# Nanobody substitutions against an Agromyces YdhG-like protein

The target was the YdhG-like domain-containing protein from Agromyces.

Target sequence: MNAKPTTVDEYLATFDGEAAERLAAVRATIREVLPYGEEKLRYDIPAISIRGRYWLHFAGWKQHIGLYPVPHTEGELEERIAPWRAAKDTVNLPYSKPLPLDLVRDIARLALELHGGDA

Starting nanobody, numbered sequentially rather than by an antibody scheme: QLQLQESGPGLVKPSETLSLTCTVSGGSVTAGERSWGWIRQPPGKGLEWIGHILVGEMTIYNPSLENRVTISVDTSKNQFSLKLSSVTAADTAVYYCARVLHLGGGGIYFDVRGQGTLVTVSS

Co-folded model of the target and the binder:
Amino acid sequence: MNAKPTTVDEYLATFDGEAAERLAAVRATIREVLPYGEEKLRYDIPAISIRGRYWLHFAGWKQHIGLYPVPHTEGELEERIAPWRAAKDTVNLPYSKPLPLDLVRDIARLALELHGGDA
Amino acid sequence: QLQLQESGPGLVKPSETLSLTCTVSGGSVTAGERSWGWIRQPPGKGLEWIGHILVGEMTIYNPSLENRVTISVDTSKNQFSLKLSSVTAADTAVYYCARVLHLGGGGIYFDVRGQGTLVTVSS
Repeated sequence: MNAKPTTVDEYLATFDGEAAERLAAVRATIREVLPYGEEKLRYDIPAISIRGRYWLHFAGWKQHIGLYPVPHTEGELEERIAPWRAAKDTVNLPYSKPLPLDLVRDIARLALELHGGDA
Repeated sequence: QLQLQESGPGLVKPSETLSLTCTVSGGSVTAGERSWGWIRQPPGKGLEWIGHILVGEMTIYNPSLENRVTISVDTSKNQFSLKLSSVTAADTAVYYCARVLHLGGGGIYFDVRGQGTLVTVSS
């Protein structure tokens, strides 16, 4: 059992197979929306900042990737998010389903819209 | 030294809500970016992670239990809690509260935990 990773790169390097591929894709997709956000581990899981104040987290699990937090919103976007919601402000992306990268992108854009402002 | 102690009723009726509190002493529940959670051990079985809270941000639950589980924190009392709704005999277990670390590869580690408290669901 390796020591606890200290960077997002180290964290991702501890996964293999499908989980590693999907985590890399989720990370890349969020970074496309948040190209200037700080990236670090928070609570031992990857996080990318919005204006240095708000953080979108993602983590790999045995059977899914989690996104945290994903606030409730309205309209067509919430209808697209709802099938993936778990408890409270959690979204789970099971490995048993196709990875919805367009949804991940729009979730990151929602976070930027809600917590982004003048830099 | 950081210490964790479970408290709550040891007997719960089927279909009702199991409710436990963990009191943290020798440290603050809000110190740093700390995660706190619950695990359980049914009789004759291994440990099962229930979920944990990233204080100030969000909760993460075992998907098999997420529809029935709530974990919350009371910073004024330095406590965190578990509610598990709609219990059955299958929820009979020793319940432990713990500080949670995420290891790589999707692993979870409990580096400090309480003594455990038996909760029996009687039918």

All structures and outcomes here came from computed predictions, and none from measurements of binding.

## Step 1: Positions 57 and 59

The binder's CDR2 received aspartate in place of Glu57 and isoleucine in place of Thr59. Glu57 had formed a salt bridge with target Arg42 and lain against target Tyr43 and His57, while the Thr59 backbone hydrogen-bonded to target Thr90.

The pair was predicted to be tolerated, without gain, and was not kept. Asp57 paired with target Lys88, and Ile59 only grazed the target. One salt bridge may have compensated for the other.

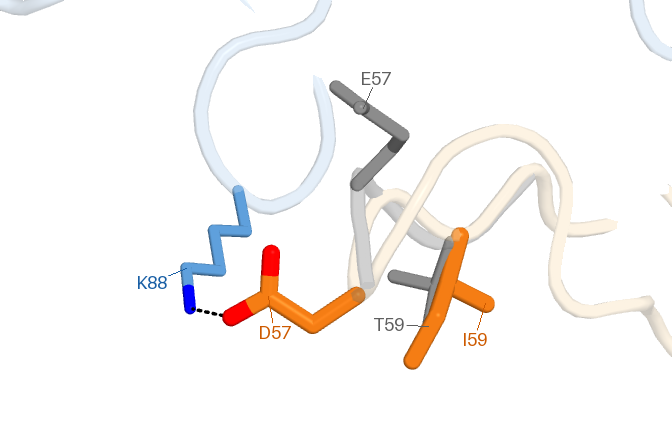
Aspartate in place of Glu57 and isoleucine in place of Thr59 near target Lys88, with the old binder overlaid on the new pose (old side chains gray, new orange, target blue). Only one of the repeated predictions is pictured each time, with dashes for its possible hydrogen bonds; the text goes by what most predictions agree on, which may be fewer bonds.

## Step 2: Positions 55 and 60

This step put alanine in place of Val55 and tyrosine in place of Ile60, both in CDR2. The Val55 backbone had hydrogen-bonded to target Tyr43, and Ile60 had rested against target Trp61 and Tyr68.

The result was computed to be unfavorable, leaving the parent sequence unchanged. No reliable pose emerged, so crowding of the target's rings by the larger tyrosine was only a possibility.

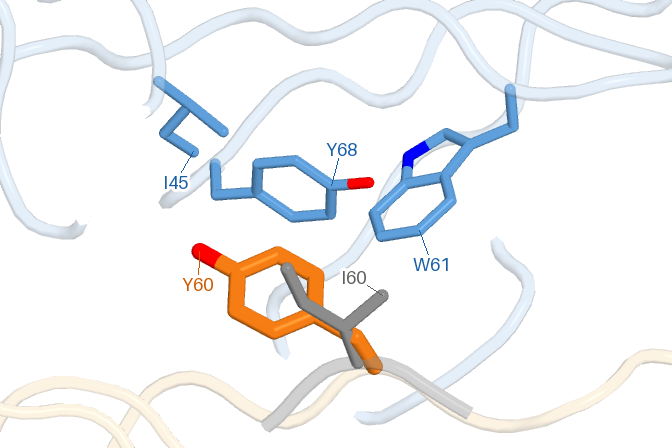
Tyrosine in place of Ile60, with target Ile45, Trp61 and Tyr68.

## Step 3: Positions 35, 58 and 107

Each CDR took one substitution: valine in place of Ser35, phenylalanine in place of Met58 and asparagine in place of Gly107. Ser35 had brushed target Tyr43, Met58 had contacted target Tyr68 and Pro69, and Gly107 had lacked a steady partner.

The set was predicted to be strongly advantageous and became the parent sequence. Val35 packed against target Tyr43, Phe58 met target Ile45, His57 and Tyr68, and Asn107 hydrogen-bonded to target Lys62. Together these probably outweighed losses that included binder Glu33's salt bridge to target Arg42.

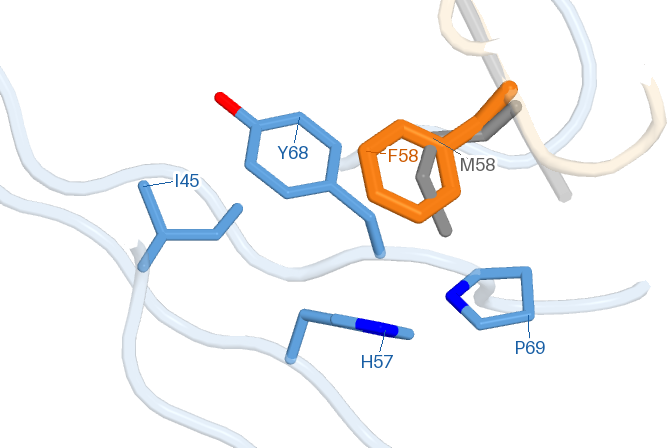
Phenylalanine in place of Met58, with target Ile45, His57, Tyr68 and Pro69.

## Step 4: Positions 58, 102 and 104

Methionine in place of Phe58 accompanied two CDR3 substitutions, leucine in place of His102 and threonine in place of Gly104. Phe58 had contacted target Ile45, His57 and Tyr68. His102 had hydrogen-bonded to the target's Tyr43 backbone and touched its Asp44, Ile45 and Trp61, while Gly104 skimmed its Pro5 and Thr14.

Predicted to be severely damaging, the variant was dropped. It could not be placed confidently, though losing two well-contacted rings was a plausible cause.

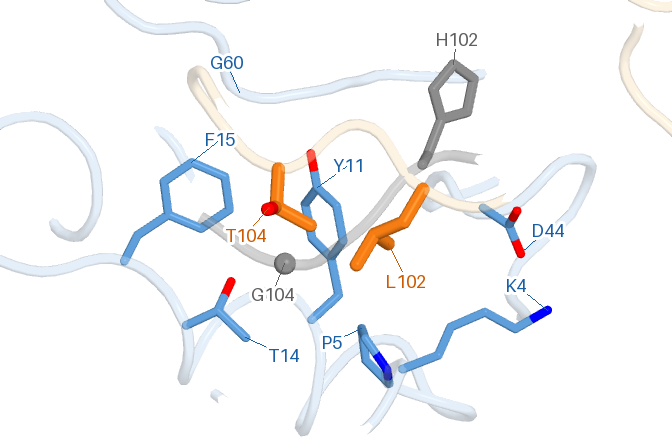
Leucine in place of His102 and threonine in place of Gly104, with target Pro5, Thr14 and Asp44.

## Step 5: Positions 54 and 108

Next came alanine in place of Leu54 in CDR2 and leucine in place of Ile108 in CDR3. The old residues had leaned on target Tyr43 and Trp61, respectively.

The pair was computed to be favorable and was carried forward. Both positions kept their partners, while binder Glu33 gained contacts with target Arg42 and Tyr43, and binder Arg34 lost its hold on that tyrosine. The smaller alanine may have let CDR1 settle differently, although Leu108 could also have contributed.

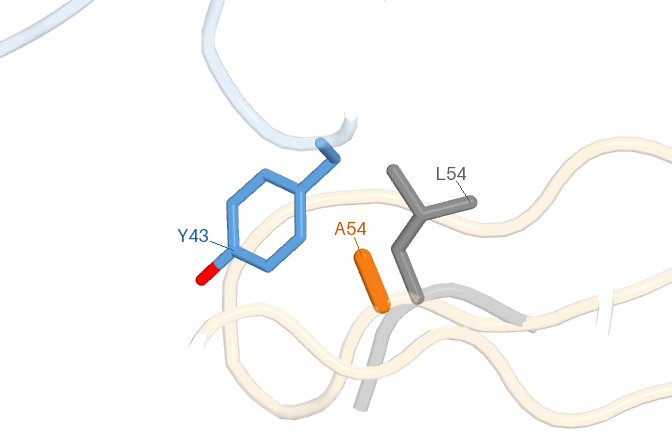
Alanine in place of Leu54, with target Tyr43.

## Step 6: Positions 34 and 35

CDR1 received lysine in place of Arg34 and tryptophan in place of Val35. Val35 had packed against target Tyr43, which Arg34 by then only grazed.

This step was predicted to be advantageous and supplied the new parent sequence. Trp35 kept the packing and hydrogen-bonded to the target's Tyr43 backbone, while Lys34 stayed peripheral. The indole, a broad ring with a hydrogen-bond donor, was the likelier contributor, though it was not tested alone.

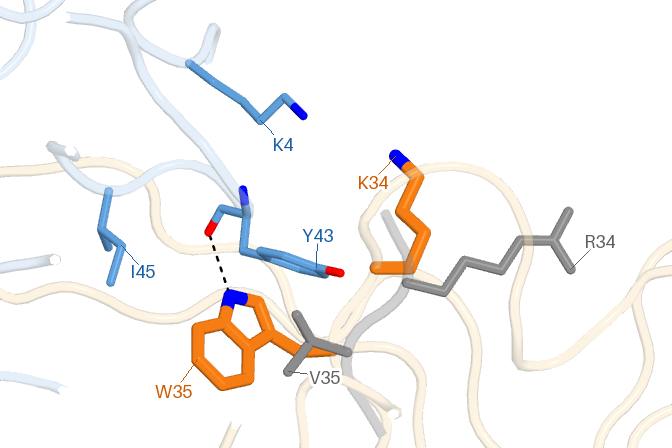
Tryptophan in place of Val35 and lysine in place of Arg34, with target Lys4, Tyr43 and Ile45.

## Step 7: Positions 101, 102 and 103

CDR3 took phenylalanine in place of Leu101, serine in place of His102 and isoleucine in place of Leu103. His102 had sat against target Asp44, Ile45 and Trp61, and both leucines had lightly touched the surface around target Lys4.

The combination was computed to be highly unfavorable and was set aside. Phe101 and Ile103 both packed against target Lys4, but Ser102 made only a backbone hydrogen bond to target Asp44. The added contacts apparently could not replace the histidine's packing.

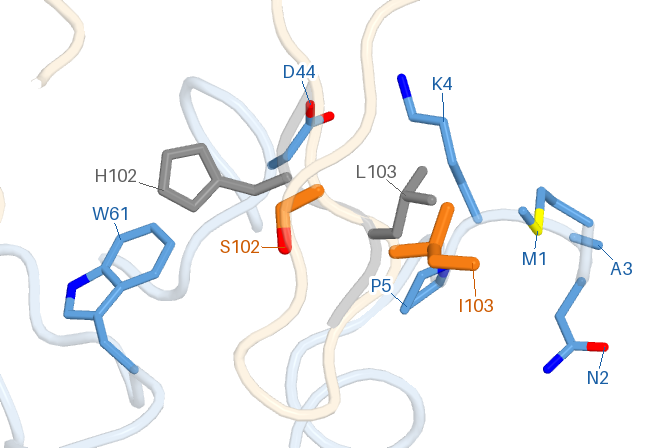
Serine in place of His102 and isoleucine in place of Leu103, with target Asn2, Lys4, Asp44 and Trp61.

## Step 8: Positions 33 and 101

The substitutions were aspartate in place of Glu33 and serine in place of Leu101. Glu33 had made a salt bridge to target Arg42 and a hydrogen bond to the target's Tyr43 backbone. Leu101 had skimmed target Lys4 and Asp44.

The change was computed to be neutral, and the parent sequence stood. Asp33 kept only the hydrogen bond, Ser101 remained marginal, and binder Leu103 gained contact with target Lys4. This salt bridge therefore seemed dispensable.

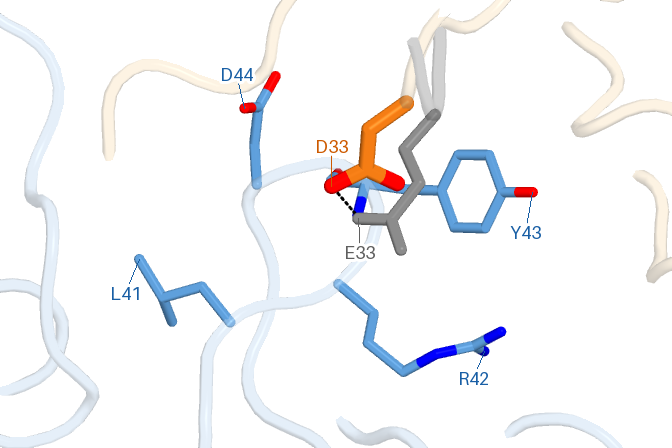
Aspartate in place of Glu33, with target Arg42, Tyr43 and Asp44.

## Step 9: Positions 58 and 108

This variant carried tyrosine in place of Phe58 and lysine in place of Leu108. Phe58 had lain against target His57, Tyr68 and Pro69, and Leu108 against target Trp61.

It was predicted to be severely damaging and was discarded. Both positions kept their partners, so their contacts did not explain the result, though binder framework residues Trp49 and Glu66 lost packing against target Trp61 and Ala87. Partly burying a hydroxyl or a charge may have been costly.

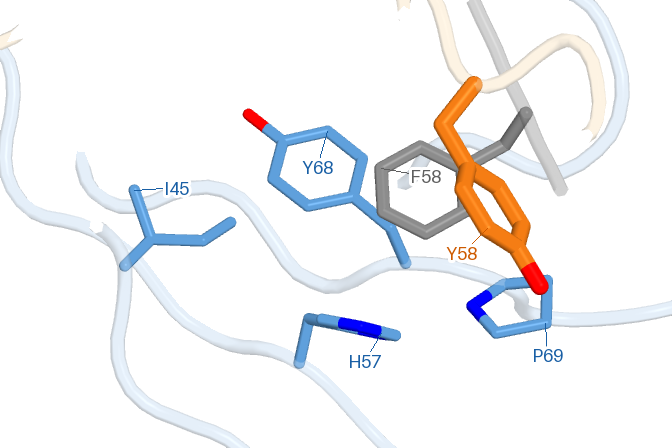
Tyrosine in place of Phe58, with target His57, Tyr68 and Pro69.

## Step 10: Positions 54, 60 and 103

The step combined leucine in place of Ala54, threonine in place of Ile60 and valine in place of Leu103. Ala54 had touched target Tyr43, Ile60 had spanned target Trp61 and Tyr68, and Leu103 had brushed the target's N-terminal region.

Computed to be highly unfavorable, it was not retained. Leu54 still met target Tyr43, but Thr60 lost target Tyr68, Val103 had no stable contact, and binder Glu57 lost its salt bridge. Extra bulk at 54 and less nonpolar surface at 60 were both plausible causes.

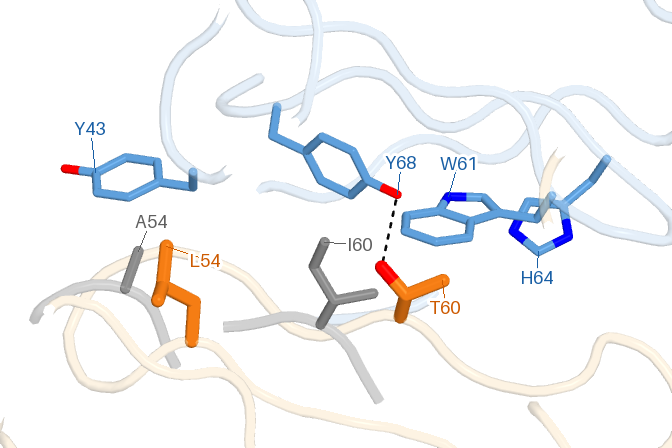
Threonine in place of Ile60 and leucine in place of Ala54, with target Tyr43, Trp61 and Tyr68.

## Step 11: Positions 102 and 104

CDR3 received tyrosine in place of His102 and methionine in place of Gly104. His102 had contacted target Asp44, Ile45 and Trp61, while Gly104 grazed target Pro5, Tyr11, Thr14 and Phe15.

The pair was predicted to be very damaging and was dropped. Met104 packed against target Thr14, but Tyr102 only skimmed target Lys4 and Asp44. One or both larger side chains may have displaced the loop.

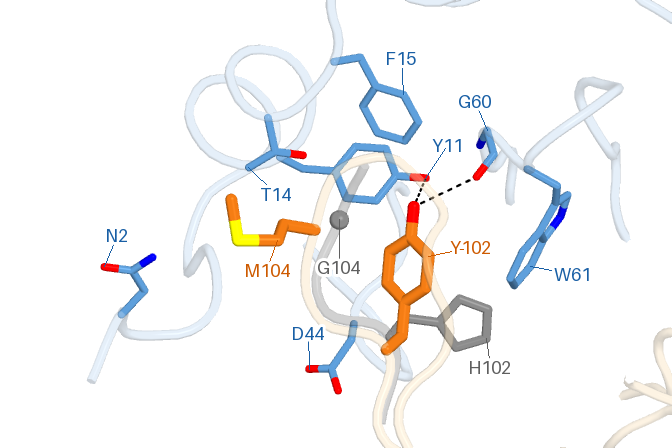
Tyrosine in place of His102 and methionine in place of Gly104, with target Thr14, Asp44 and Trp61.

## Step 12: Positions 34 and 57

Tryptophan in place of Lys34 was paired with aspartate in place of Glu57. Lys34 had scarcely reached target Tyr43, whereas Glu57 had packed against it and formed a salt bridge with target Arg42.

The substitutions were predicted to be tolerated but did not displace the parent sequence. Asp57 preserved both interactions and added a hydrogen bond to target Tyr43. Trp34 stayed at the margin, which probably left room for its bulk.

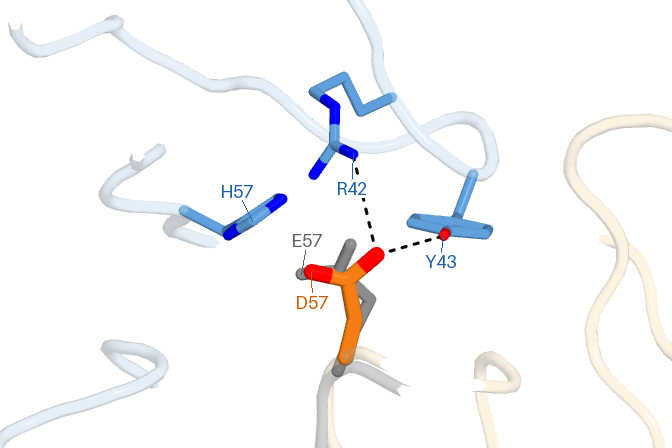
Aspartate in place of Glu57, with target Arg42, Tyr43 and His57.

## Step 13: Positions 54, 55 and 108

The binder took phenylalanine in place of Ala54, tyrosine in place of Val55 and isoleucine in place of Leu108. Ala54 and, faintly, Val55 had touched target Tyr43, and Leu108 had met target Trp61.

The outcome was computed to be strongly unfavorable, so none was kept. Phe54 contacted target Tyr43, but Tyr55 and Ile108 had no steady partners, and binder Glu33 lost its hold on that target tyrosine. This roughly reversed step 5, again suggesting that bulk at 54 disturbed CDR1.

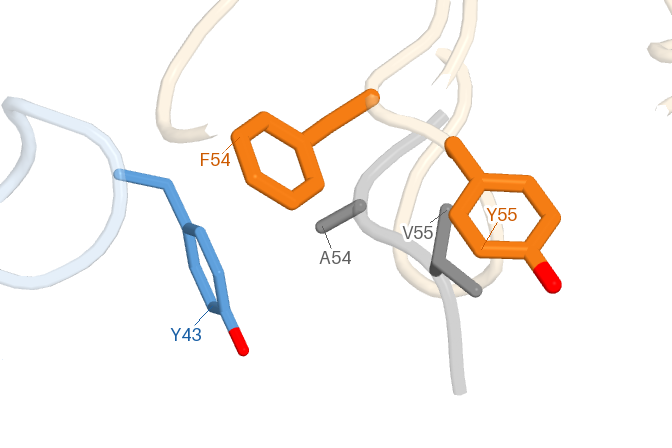
Phenylalanine in place of Ala54 and tyrosine in place of Val55, with target Tyr43.

## Step 14: Positions 54, 57 and 102

This step introduced glycine in place of Ala54, tryptophan in place of Glu57 and lysine in place of His102. Ala54 and Glu57 had touched target Tyr43, Glu57 had paired with target Arg42, and His102 had met target Asp44, Ile45 and Trp61.

The trio was predicted to be severely damaging and went no further. With no dependable pose the cause was unclear, though three contacting side chains had changed at once.

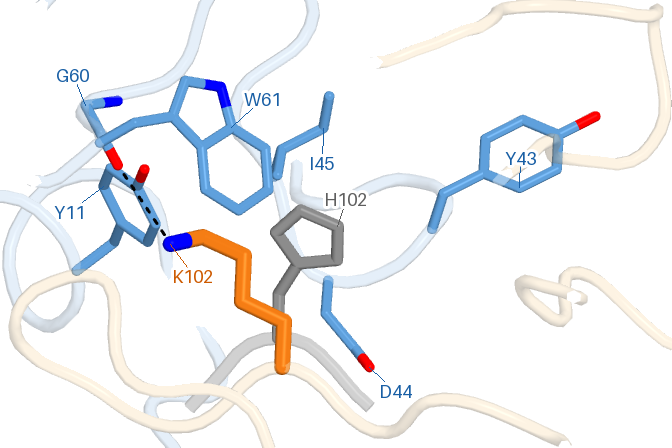
Lysine in place of His102, with target Asp44, Ile45 and Trp61.

## Step 15: Positions 33 and 102

Aspartate in place of Glu33 returned, now with phenylalanine in place of His102. Glu33 had engaged target Arg42 and Tyr43, and His102 target Asp44, Ile45 and Trp61.

The variant was computed to be highly unfavorable and was not adopted. Phe102 retained all three partners, while Asp33 lay near the like charge of target Asp44. Since Asp33 was tolerated in step 8, loss of the histidine's polar nitrogens seemed the likelier cause, possibly compounded by that repulsion.

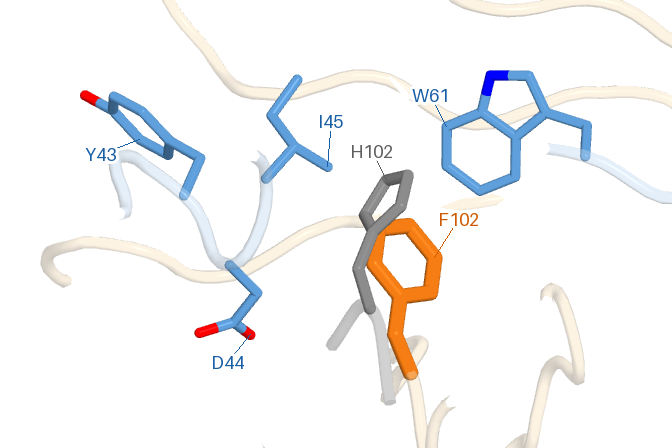
Phenylalanine in place of His102, with target Asp44, Ile45 and Trp61.

## Step 16: Positions 34 and 58

Glutamate in place of Lys34 came with asparagine in place of Phe58. Lys34 had grazed target Tyr43, and Phe58 had rested on target His57, Tyr68 and Pro69.

The pair was predicted to be very damaging, and the parent sequence remained. No trustworthy pose was available. A small amide probably suited this ring-lined patch poorly, although the charge reversal could also have mattered.

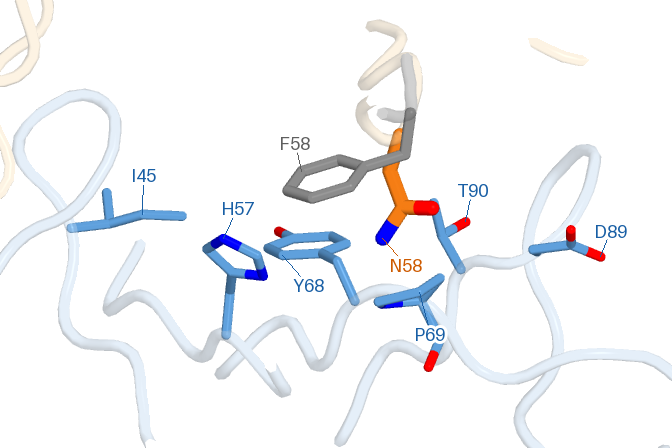
Asparagine in place of Phe58, overlaid on the earlier pose, with target His57, Tyr68 and Pro69.

## Step 17: Positions 103 and 104

CDR3 took tyrosine in place of Leu103 and threonine in place of Gly104. Both old residues had made only light contacts, including with target Pro5 and Thr14.

The step was computed to be strongly unfavorable and was not kept. Tyr103 hydrogen-bonded to the target's Ala3 backbone and packed along its Ala3, Lys4 and Pro5, while Thr104 brushed its Thr14. Binder His102 lost its packing against target Asp44, suggesting a costly shift of the loop.

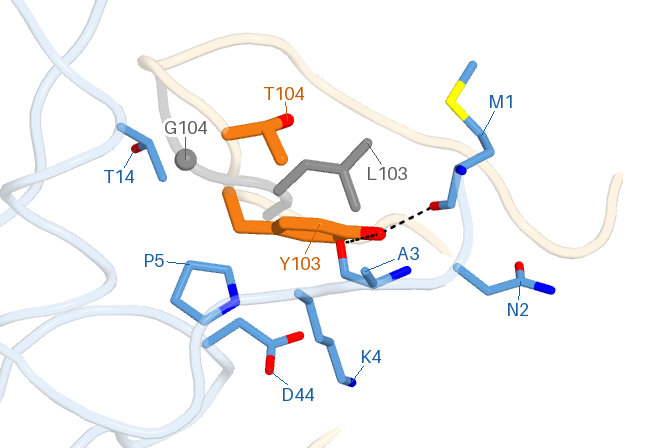
Tyrosine in place of Leu103 and threonine in place of Gly104, with target Ala3, Lys4, Thr14 and Asp44.

## The best design and what the predictions favored

The best design came from step 6 and was predicted to be strongly advantageous over the start. It carried Lys34, Trp35, Ala54, Phe58, Asn107 and Leu108.

Final sequence: QLQLQESGPGLVKPSETLSLTCTVSGGSVTAGEKWWGWIRQPPGKGLEWIGHIAVGEFTIYNPSLENRVTISVDTSKNQFSLKLSSVTAADTAVYYCARVLHLGGGNLYFDVRGQGTLVTVSS

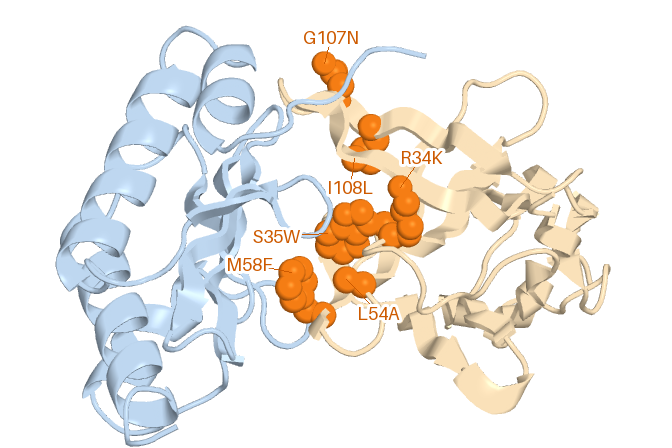
The final complex, with the target pale blue, the binder pale orange and side chains that differ from the start as orange spheres.

The predictions favored a binder that surrounded the target's Tyr43, Trp61 and Tyr68. Around target Tyr43, this meant tryptophan at binder position 35, a small alanine at 54 and acidic residues at 33 and 57, where aspartate could be tolerated. Around target Tyr68 and Trp61, it meant the binder's nonpolar Phe58, Ile60 and Leu108, supported by framework Trp49. Beside target Asp44, it meant the compact polar ring of binder His102, with glycine retained at 104.

The predictions disfavored every variant that replaced binder His102, Gly104 or Ile60, enlarged Ala54, made position 58 polar or put a charge at 108. Extra contacts with the target's N-terminus did not rescue such variants. Because substitutions always came in groups, these single-position preferences remained inferences.